# A nanobody against the helical face of a zinc-ribbon protein

A phenylalanine sat on a helix of the target, a zinc-ribbon domain-containing protein from Oscillospiraceae, offering its aromatic ring to a nanobody. A script mutated that nanobody round by round, always working from the best design so far, the current lead. Every structure and binding effect described here was computed, and none was measured.

Target sequence: MGVLEDAVIKAKGAADFAGRKTGEFVELSKLRISIAEVDKKIEAEYLELGKMVYKASREHTDCTDYVQEKATAIDLLLKKRRDLEEKVNALRKVKKCPECSHENQFDANYCNKCGAKL

Starting nanobody: QVQLVESGGGLVQAGGSLRLSCAASGNIGNIYNMGWYRQTPGSQRELVATIVINKRRNAGNTNYVDSVKGRFTISGDNAKNTVYLQMSSLKPEDTAVYYCNLDASPRGGSRIYEYWGQGTQVTVSS

Backbone model:
Amino acid sequence: MGVLEDAVIKAKGAADFAGRKTGEFVELSKLRISIAEVDKKIEAEYLELGKMVYKASREHTDCTDYVQEKATAIDLLLKKRRDLEEKVNALRKVKKCPECSHENQFDANYCNKCGAKL
Amino acid sequence: QVQLVESGGGLVQAGGSLRLSCAASGNIGNIYNMGWYRQTPGSQRELVATIVINKRRNAGNTNYVDSVKGRFTISGDNAKNTVYLQMSSLKPEDTAVYYCNLDASPRGGSRIYEYWGQGTQVTVSS
Repeated sequence: MGVLEDAVIKAKGAADFAGRKTGEFVELSKLRISIAEVDKKIEAEYLELGKMVYKASREHTDCTDYVQEKATAIDLLLKKRRDLEEKVNALRKVKKCPECSHENQFDANYCNKCGAKL
Repeated sequence: QVQLVESGGGLVQAGGSLRLSCAASGNIGNIYNMGWYRQTPGSQRELVATIVINKRRNAGNTNYVDSVKGRFTISGDNAKNTVYLQMSSLKPEDTAVYYCNLDASPRGGSRIYEYWGQGTQVTVSS
């Protein structure tokens, strides 16, 4: 009686743990896809900016206002990418070194690779 | 240790289909992410599709980048420890080296649970 109830409780606990672990894998996968999508948008914006600057150079026209508007749009995308990356790092319990990009434990004060202050 | 072996790449005309396979061997565990990435010369390796594998359950959660939705399907076969990328309606823009990735460690600290294959070339001629 107690042995069967204990086995059911242990099986239930194992299923709950596996469900939570699976959820972490799913969340990480969705975040990585979102980052990949933002990266494609950033690449497209850089391409369009470069085309416009080249065209203005060949036509001897001023594109300063266009460049400023595009830079603002790119800044928003870069911020979105940074926010998503922070979510990935928080989920993975890591800090990235600002100098060498090495992944360190969340509670590290100095980079294990290059010694930079985190 | 885990090893990943990709296969199924090749030359195909635009509009055609290919099926990539990634066979995993070694002690993988019961829950992990697998993904397909692709890379052209001079560019960063980019994520294409992901699947969450849970060996206690069938069919995992799948996700795709927008450029391949409706054309590519990622799937898994737990009995063979293999994931597939079925590619259809192929475009010249899909030409790349395709890499299989396995990540059994959603939390960081150690990278010994992330693995890459050697890659398989896909060439789509117009």

Numbering runs sequentially along each chain, without an antibody scheme. At the start, all three of the nanobody's binding loops (CDRs) met the target's Phe25. CDR2 also hydrogen-bonded to the target's Thr22 and Ser29, while CDR3 reached its Arg32 and Arg92.

## CDR1 and the Phe25 ring

The opening round, p.Ile31Gln + p.Ser105Gly, made the nanobody more likely to bind, by the model. Ile31 had rested against the target's Ala18, Lys21 and Phe25, whereas glutamine kept only Phe25. Position 105 grazed that ring before and after. The pose shifted, and CDR3 traded Arg107's salt bridge to target Glu24 and Gly108's backbone bond to Arg92 for new Arg92 contacts through Ile112 and Glu114. Neither mutation could be credited alone, and both entered the current lead.

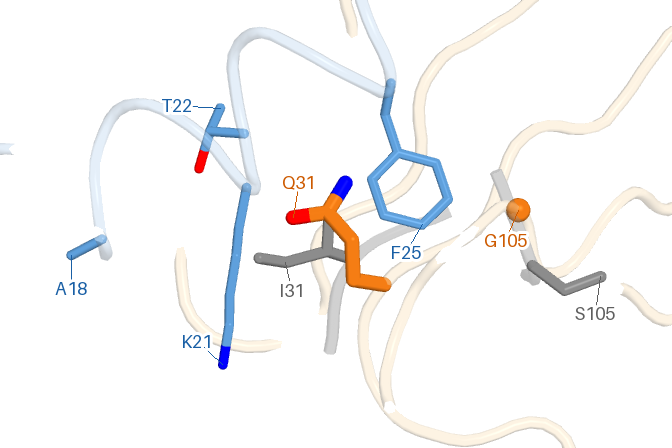
Mutations p.Ile31Gln + p.Ser105Gly, with old side chains in gray, new ones in orange, and target Ala18, Lys21, Thr22 and Phe25 in blue. Each close-up shows one of several predicted models, with close polar atoms joined by dashes; a bond that most other predictions lack is treated as absent in the text.

Next came p.Asn33Lys + p.Ser110Gln, which was expected to hurt badly. The binder's Asn33 had touched Phe25 and hydrogen-bonded to its backbone, while Ser110 only brushed target Lys93. The variant could not be placed reliably, so its contacts were unknown. A lysine near the target's Arg32 may have been repelled, though the pair was never separated.

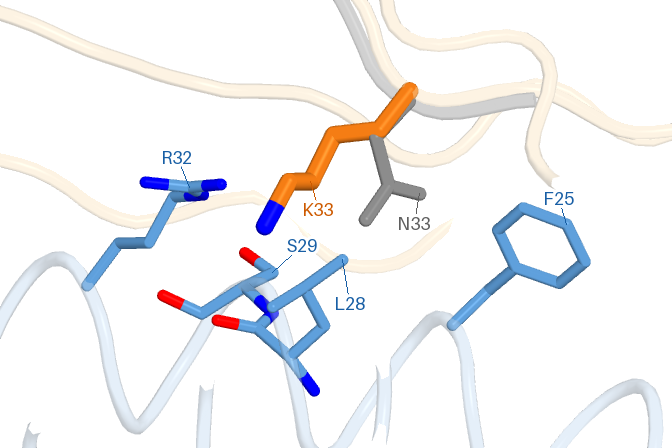
Mutation p.Asn33Lys, overlaid on the earlier pose, with target Phe25, Leu28, Ser29 and Arg32.

With p.Asn30Asp + p.Gln31Ile, the model rated binding much less likely. Position 30 held no stable contact in either form, and the restored isoleucine recovered Ala18 and Lys21. However, the binder's Thr50 and Asn63 lost their hydrogen bonds to target Ser29, and Asn33 switched from the Phe25 backbone to Ser29. That rearrangement may have outweighed the extra packing, whichever mutation caused it.

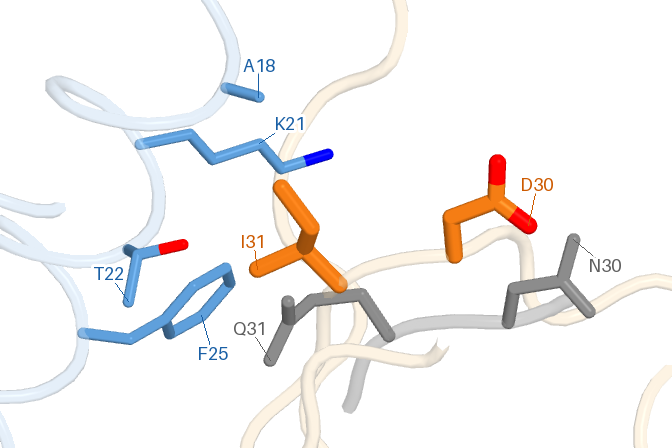
Mutations p.Asn30Asp + p.Gln31Ile beside target Ala18, Lys21, Thr22 and Phe25.

The single mutation p.Gln31His was expected to hurt. Histidine kept Phe25 and added target Thr22, but the pose moved and the framework's Glu46 lost its salt bridge to target Lys40. Perhaps the stiff ring fitted this spot less easily than flexible glutamine. The current lead kept Gln31.

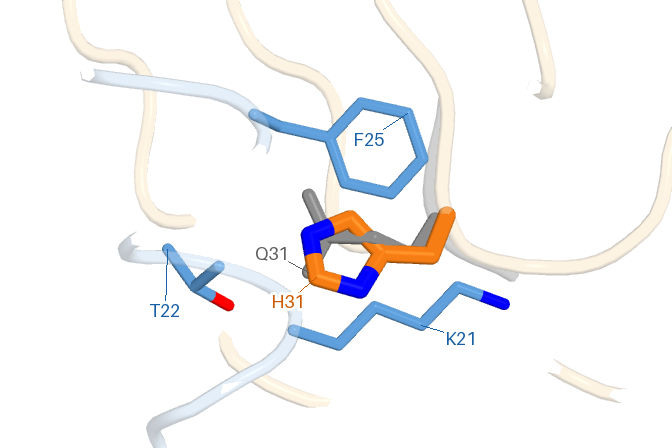
Mutation p.Gln31His beside target Lys21, Thr22 and Phe25.

## CDR3 at Arg32 and Arg92

In round five, p.Asp103Pro + p.Ile112Leu left the nanobody far less likely to bind, by the model. Asp103 had formed salt bridges with the target's Arg32 and Arg92, while proline merely leaned against Arg32. Leu112 lost isoleucine's hold on Arg92. As the pose shifted, Thr50 and Pro106 found new packing, but the Glu114 salt bridge and hydrogen bonds from Asn33 and Asn63 disappeared. Proline restricts the backbone and may have distorted the loop, although this round could not apportion blame.

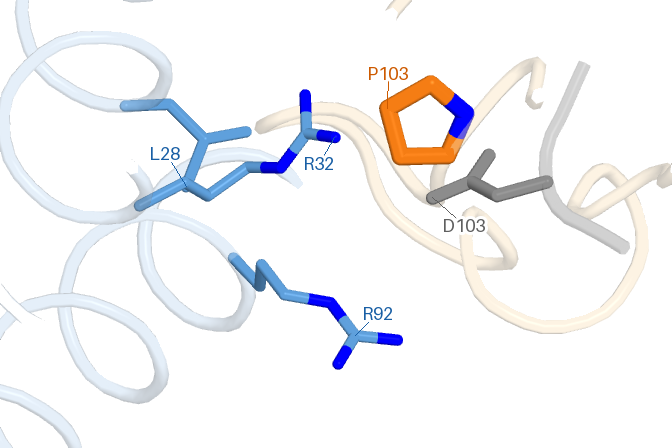
Mutation p.Asp103Pro among target Leu28, Arg32 and Arg92.

## Binder position 33 and the helix surface

Round six tried p.Asn33Thr, and it was expected to hurt severely. Threonine gave up the hydrogen bond to the Phe25 backbone and hardly reached that residue at all. The pose changed, and the binder's Ile112 came away from target Arg92. Short and branched close to the backbone, threonine probably left this space underfilled.

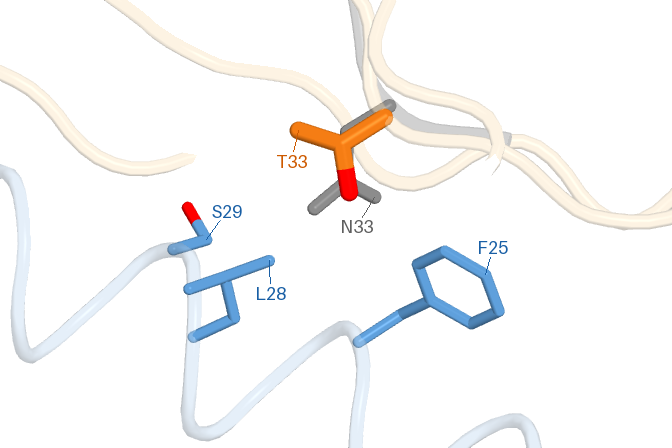
Mutation p.Asn33Thr facing target Phe25, Leu28 and Ser29.

Round seven tried p.Asn33Leu, and it was expected to help. Leucine also gave up the hydrogen bond, but it settled against the target's Phe25, Leu28 and Ser29. Being similar to asparagine in size and shape, yet nonpolar, it plausibly suited the greasy patch formed by Phe25 and Leu28. The bond was evidently dispensable when packing replaced it, and Leu33 joined the current lead.

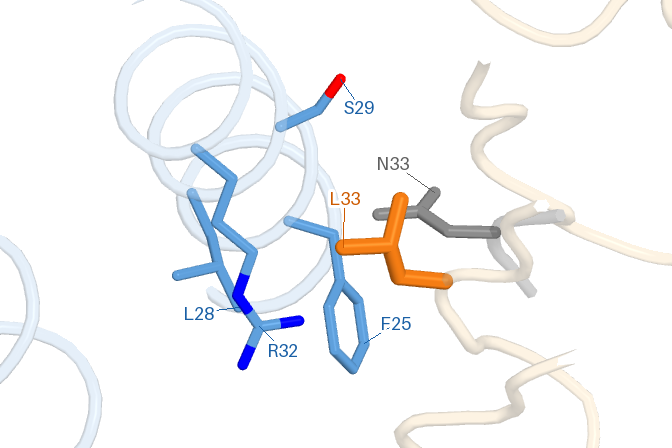
Mutation p.Asn33Leu facing target Phe25, Leu28, Ser29 and Arg32.

## Loop residues around the site

The model judged p.Tyr32His + p.Gly109Met much less likely to bind. The binder's Tyr32 had only skimmed Phe25, and Gly109 had only skimmed target Gln105. No trustworthy arrangement emerged for the variant, and such faint contacts did not explain the loss. Either residue might have been supporting its own loop's shape.

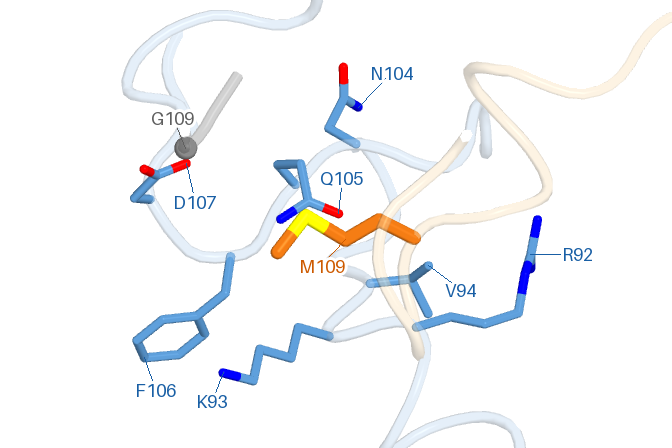
Mutation p.Gly109Met, overlaid on the earlier pose, with target Arg92, Lys93, Val94 and Asn104 through Asp107.

Combining p.Tyr32Pro + p.Val52Tyr was expected to hurt heavily. Val52, in CDR2, had fitted against the target's Phe25 and Val26, and the model could not dock this variant with confidence. Tyrosine may have been too bulky there, or proline may have bent CDR1. This round and the previous one both removed the binder's Tyr32, but never on its own.

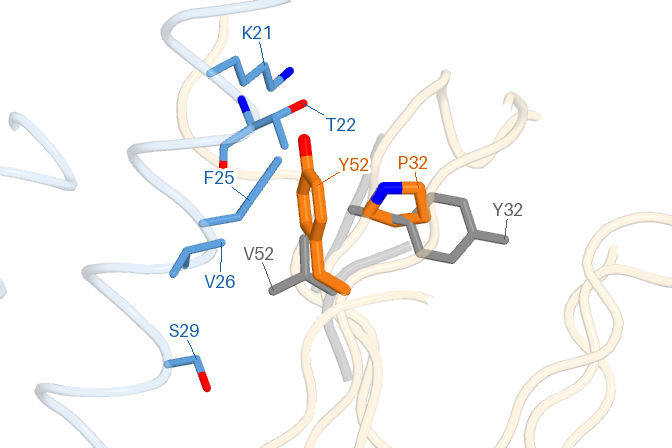
Mutations p.Tyr32Pro + p.Val52Tyr, overlaid on the earlier pose, with target Lys21, Thr22, Phe25, Val26 and Ser29.

## Ser29, Val94 and Thr22

After p.Thr50Leu, the modelled likelihood of binding stayed about level. Threonine's hydrogen bond to target Ser29 became a nonpolar contact with the same residue, and the framework's Leu47 picked up target Ala36. The gains and losses apparently cancelled, so Thr50 stayed.

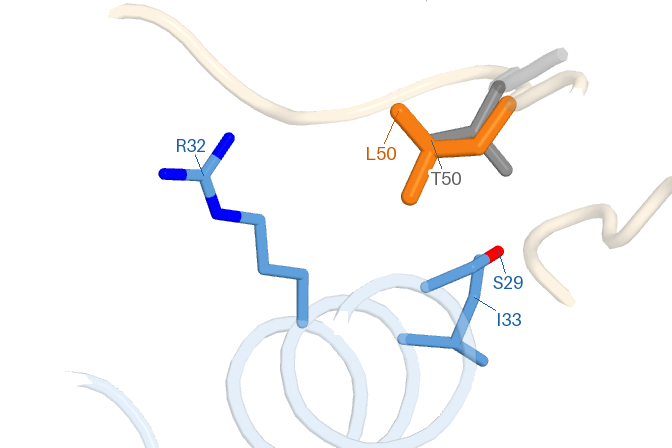
Mutation p.Thr50Leu near target Ser29, Arg32 and Ile33.

On its own, p.Ile112Leu was expected neither to help nor to hurt. The side chain moved from target Arg92 to Val94, swapping one packing partner for another, and was not kept. Its neutrality here pointed toward proline as the problem in round five, although the current lead had changed since then.

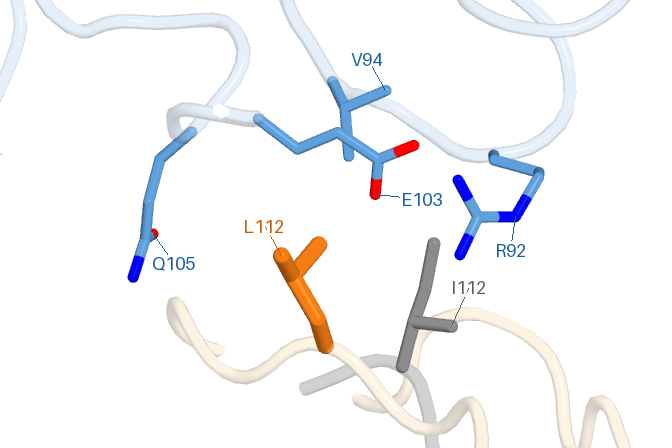
Mutation p.Ile112Leu near target Arg92, Val94, Glu103 and Gln105.

The mutation p.Arg57Lys left the nanobody about as likely to bind, by the model. Arginine had made glancing contact with target Thr22, and lysine made none that lasted. An unfavorable proximity between the binder's Arg107 and target Lys21 also vanished, without evident benefit. Position 57 seemed peripheral, and the current lead stood.

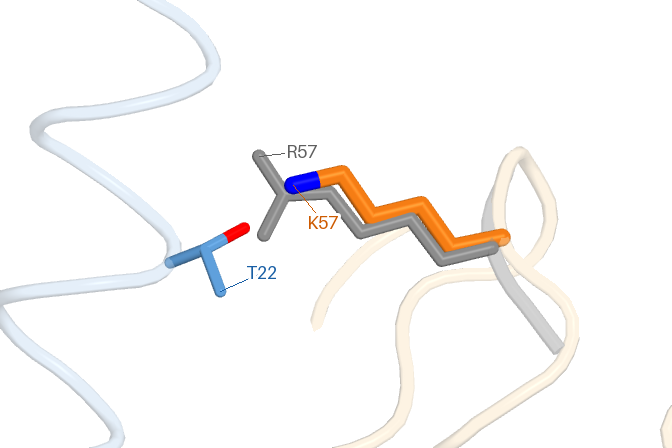
Mutation p.Arg57Lys near target Thr22.

For p.Asn54Asp, the prediction was essentially unchanged. Both side chains hydrogen-bonded to target Thr22, whose hydroxyl can donate to either an amide or a carboxylate oxygen. The added charge seemed to bring nothing, and Asn54 remained.

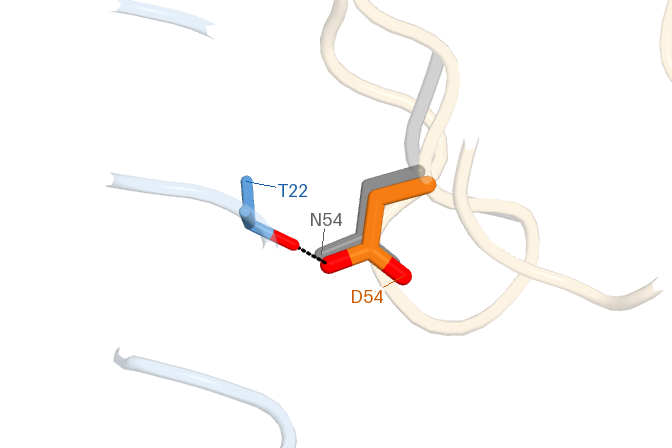
Mutation p.Asn54Asp near target Thr22.

## Binder position 103 between the arginines

Round fourteen, p.Asp103Leu, made binding more likely, by the model. Aspartate's salt bridges gave way to leucine lying against the target's Leu28, Arg32 and Arg92. Arginine has a hydrocarbon stem beneath its charged tip, so leucine probably extended the nonpolar patch while avoiding the cost of burying a charge. Elsewhere, the binder's Tyr37 gained a hydrogen bond to Arg32, Gln31 reached Thr22 and Leu47 reached Ala36. The framework's Asp66 also parted from target Glu37, shedding a hydrogen bond and some packing but also a like-charge pairing. Leu103 was carried forward.

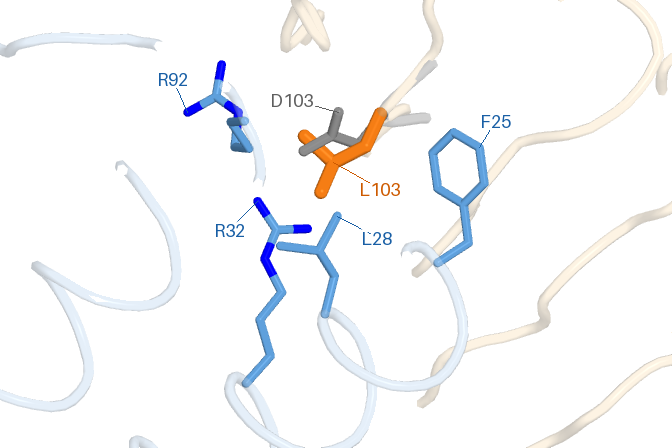
Mutation p.Asp103Leu among target Phe25, Leu28, Arg32 and Arg92.

Round fifteen, p.Leu103Pro + p.Ala104Gly, made binding far less likely, by the model. It removed the leucine nestled against Leu28 and the arginines, along with an alanine that lightly touched Phe25, and no dependable complex was predicted. Rigid proline next to flexible glycine may have reshaped CDR3. Both variants with Pro103 fared badly, though each carried a second mutation.

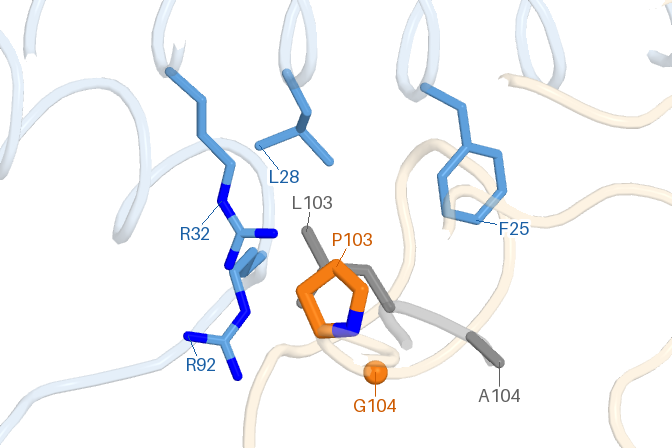
Mutations p.Leu103Pro + p.Ala104Gly, overlaid on the earlier pose, with target Phe25, Leu28, Arg32 and Arg92.

## The whole interface

The best design came from round fourteen and carried p.Ile31Gln + p.Asn33Leu + p.Asp103Leu + p.Ser105Gly. By the model, it was far more likely to bind than the starting nanobody, and its interface was predicted with confidence.

Final nanobody: QVQLVESGGGLVQAGGSLRLSCAASGNIGNQYLMGWYRQTPGSQRELVATIVINKRRNAGNTNYVDSVKGRFTISGDNAKNTVYLQMSSLKPEDTAVYYCNLLAGPRGGSRIYEYWGQGTQVTVSS

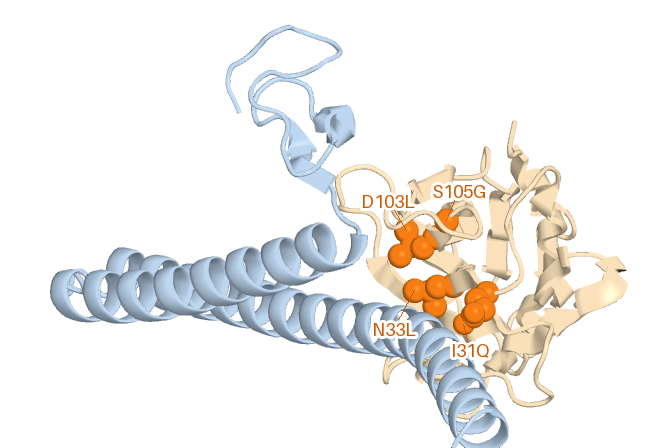
The final complex, with the target in pale blue, the binder in pale orange, and side chains that differ from the start as orange spheres.

## What the target wanted

The predictions favored nonpolar cover over the target's Phe25, Leu28 and neighboring arginine stems. Leucines at binder positions 33 and 103 supplied it, each outperforming a polar residue that had made a hydrogen bond or salt bridges. Val52 and Ile112 also lay against Phe25, while the framework's Leu47 covered the target's Ile33 and Ala36.

Around that core, the preferred design placed polar partners. Its Gln31 and Asn54 hydrogen-bonded to target Thr22, and Thr50 and Asn63 to Ser29. Tyr37, Asn101 and Glu114 engaged target Arg32, Glu46 paired with Lys40, and the backbone of Ile112 bonded to Arg92. Binder positions 50, 54, 57 and 112 each tolerated the one alternative tried there.

The predictions disfavored threonine at binder position 33 and histidine at 31. Paired mutations gave less certain warnings against lysine at 33, proline at 103, a bulky ring at 52, and replacing the binder's Tyr32 or Gly109. Overall, they favored well-fitted aliphatic side chains at the center, polar contacts around them, and loops left free of new prolines.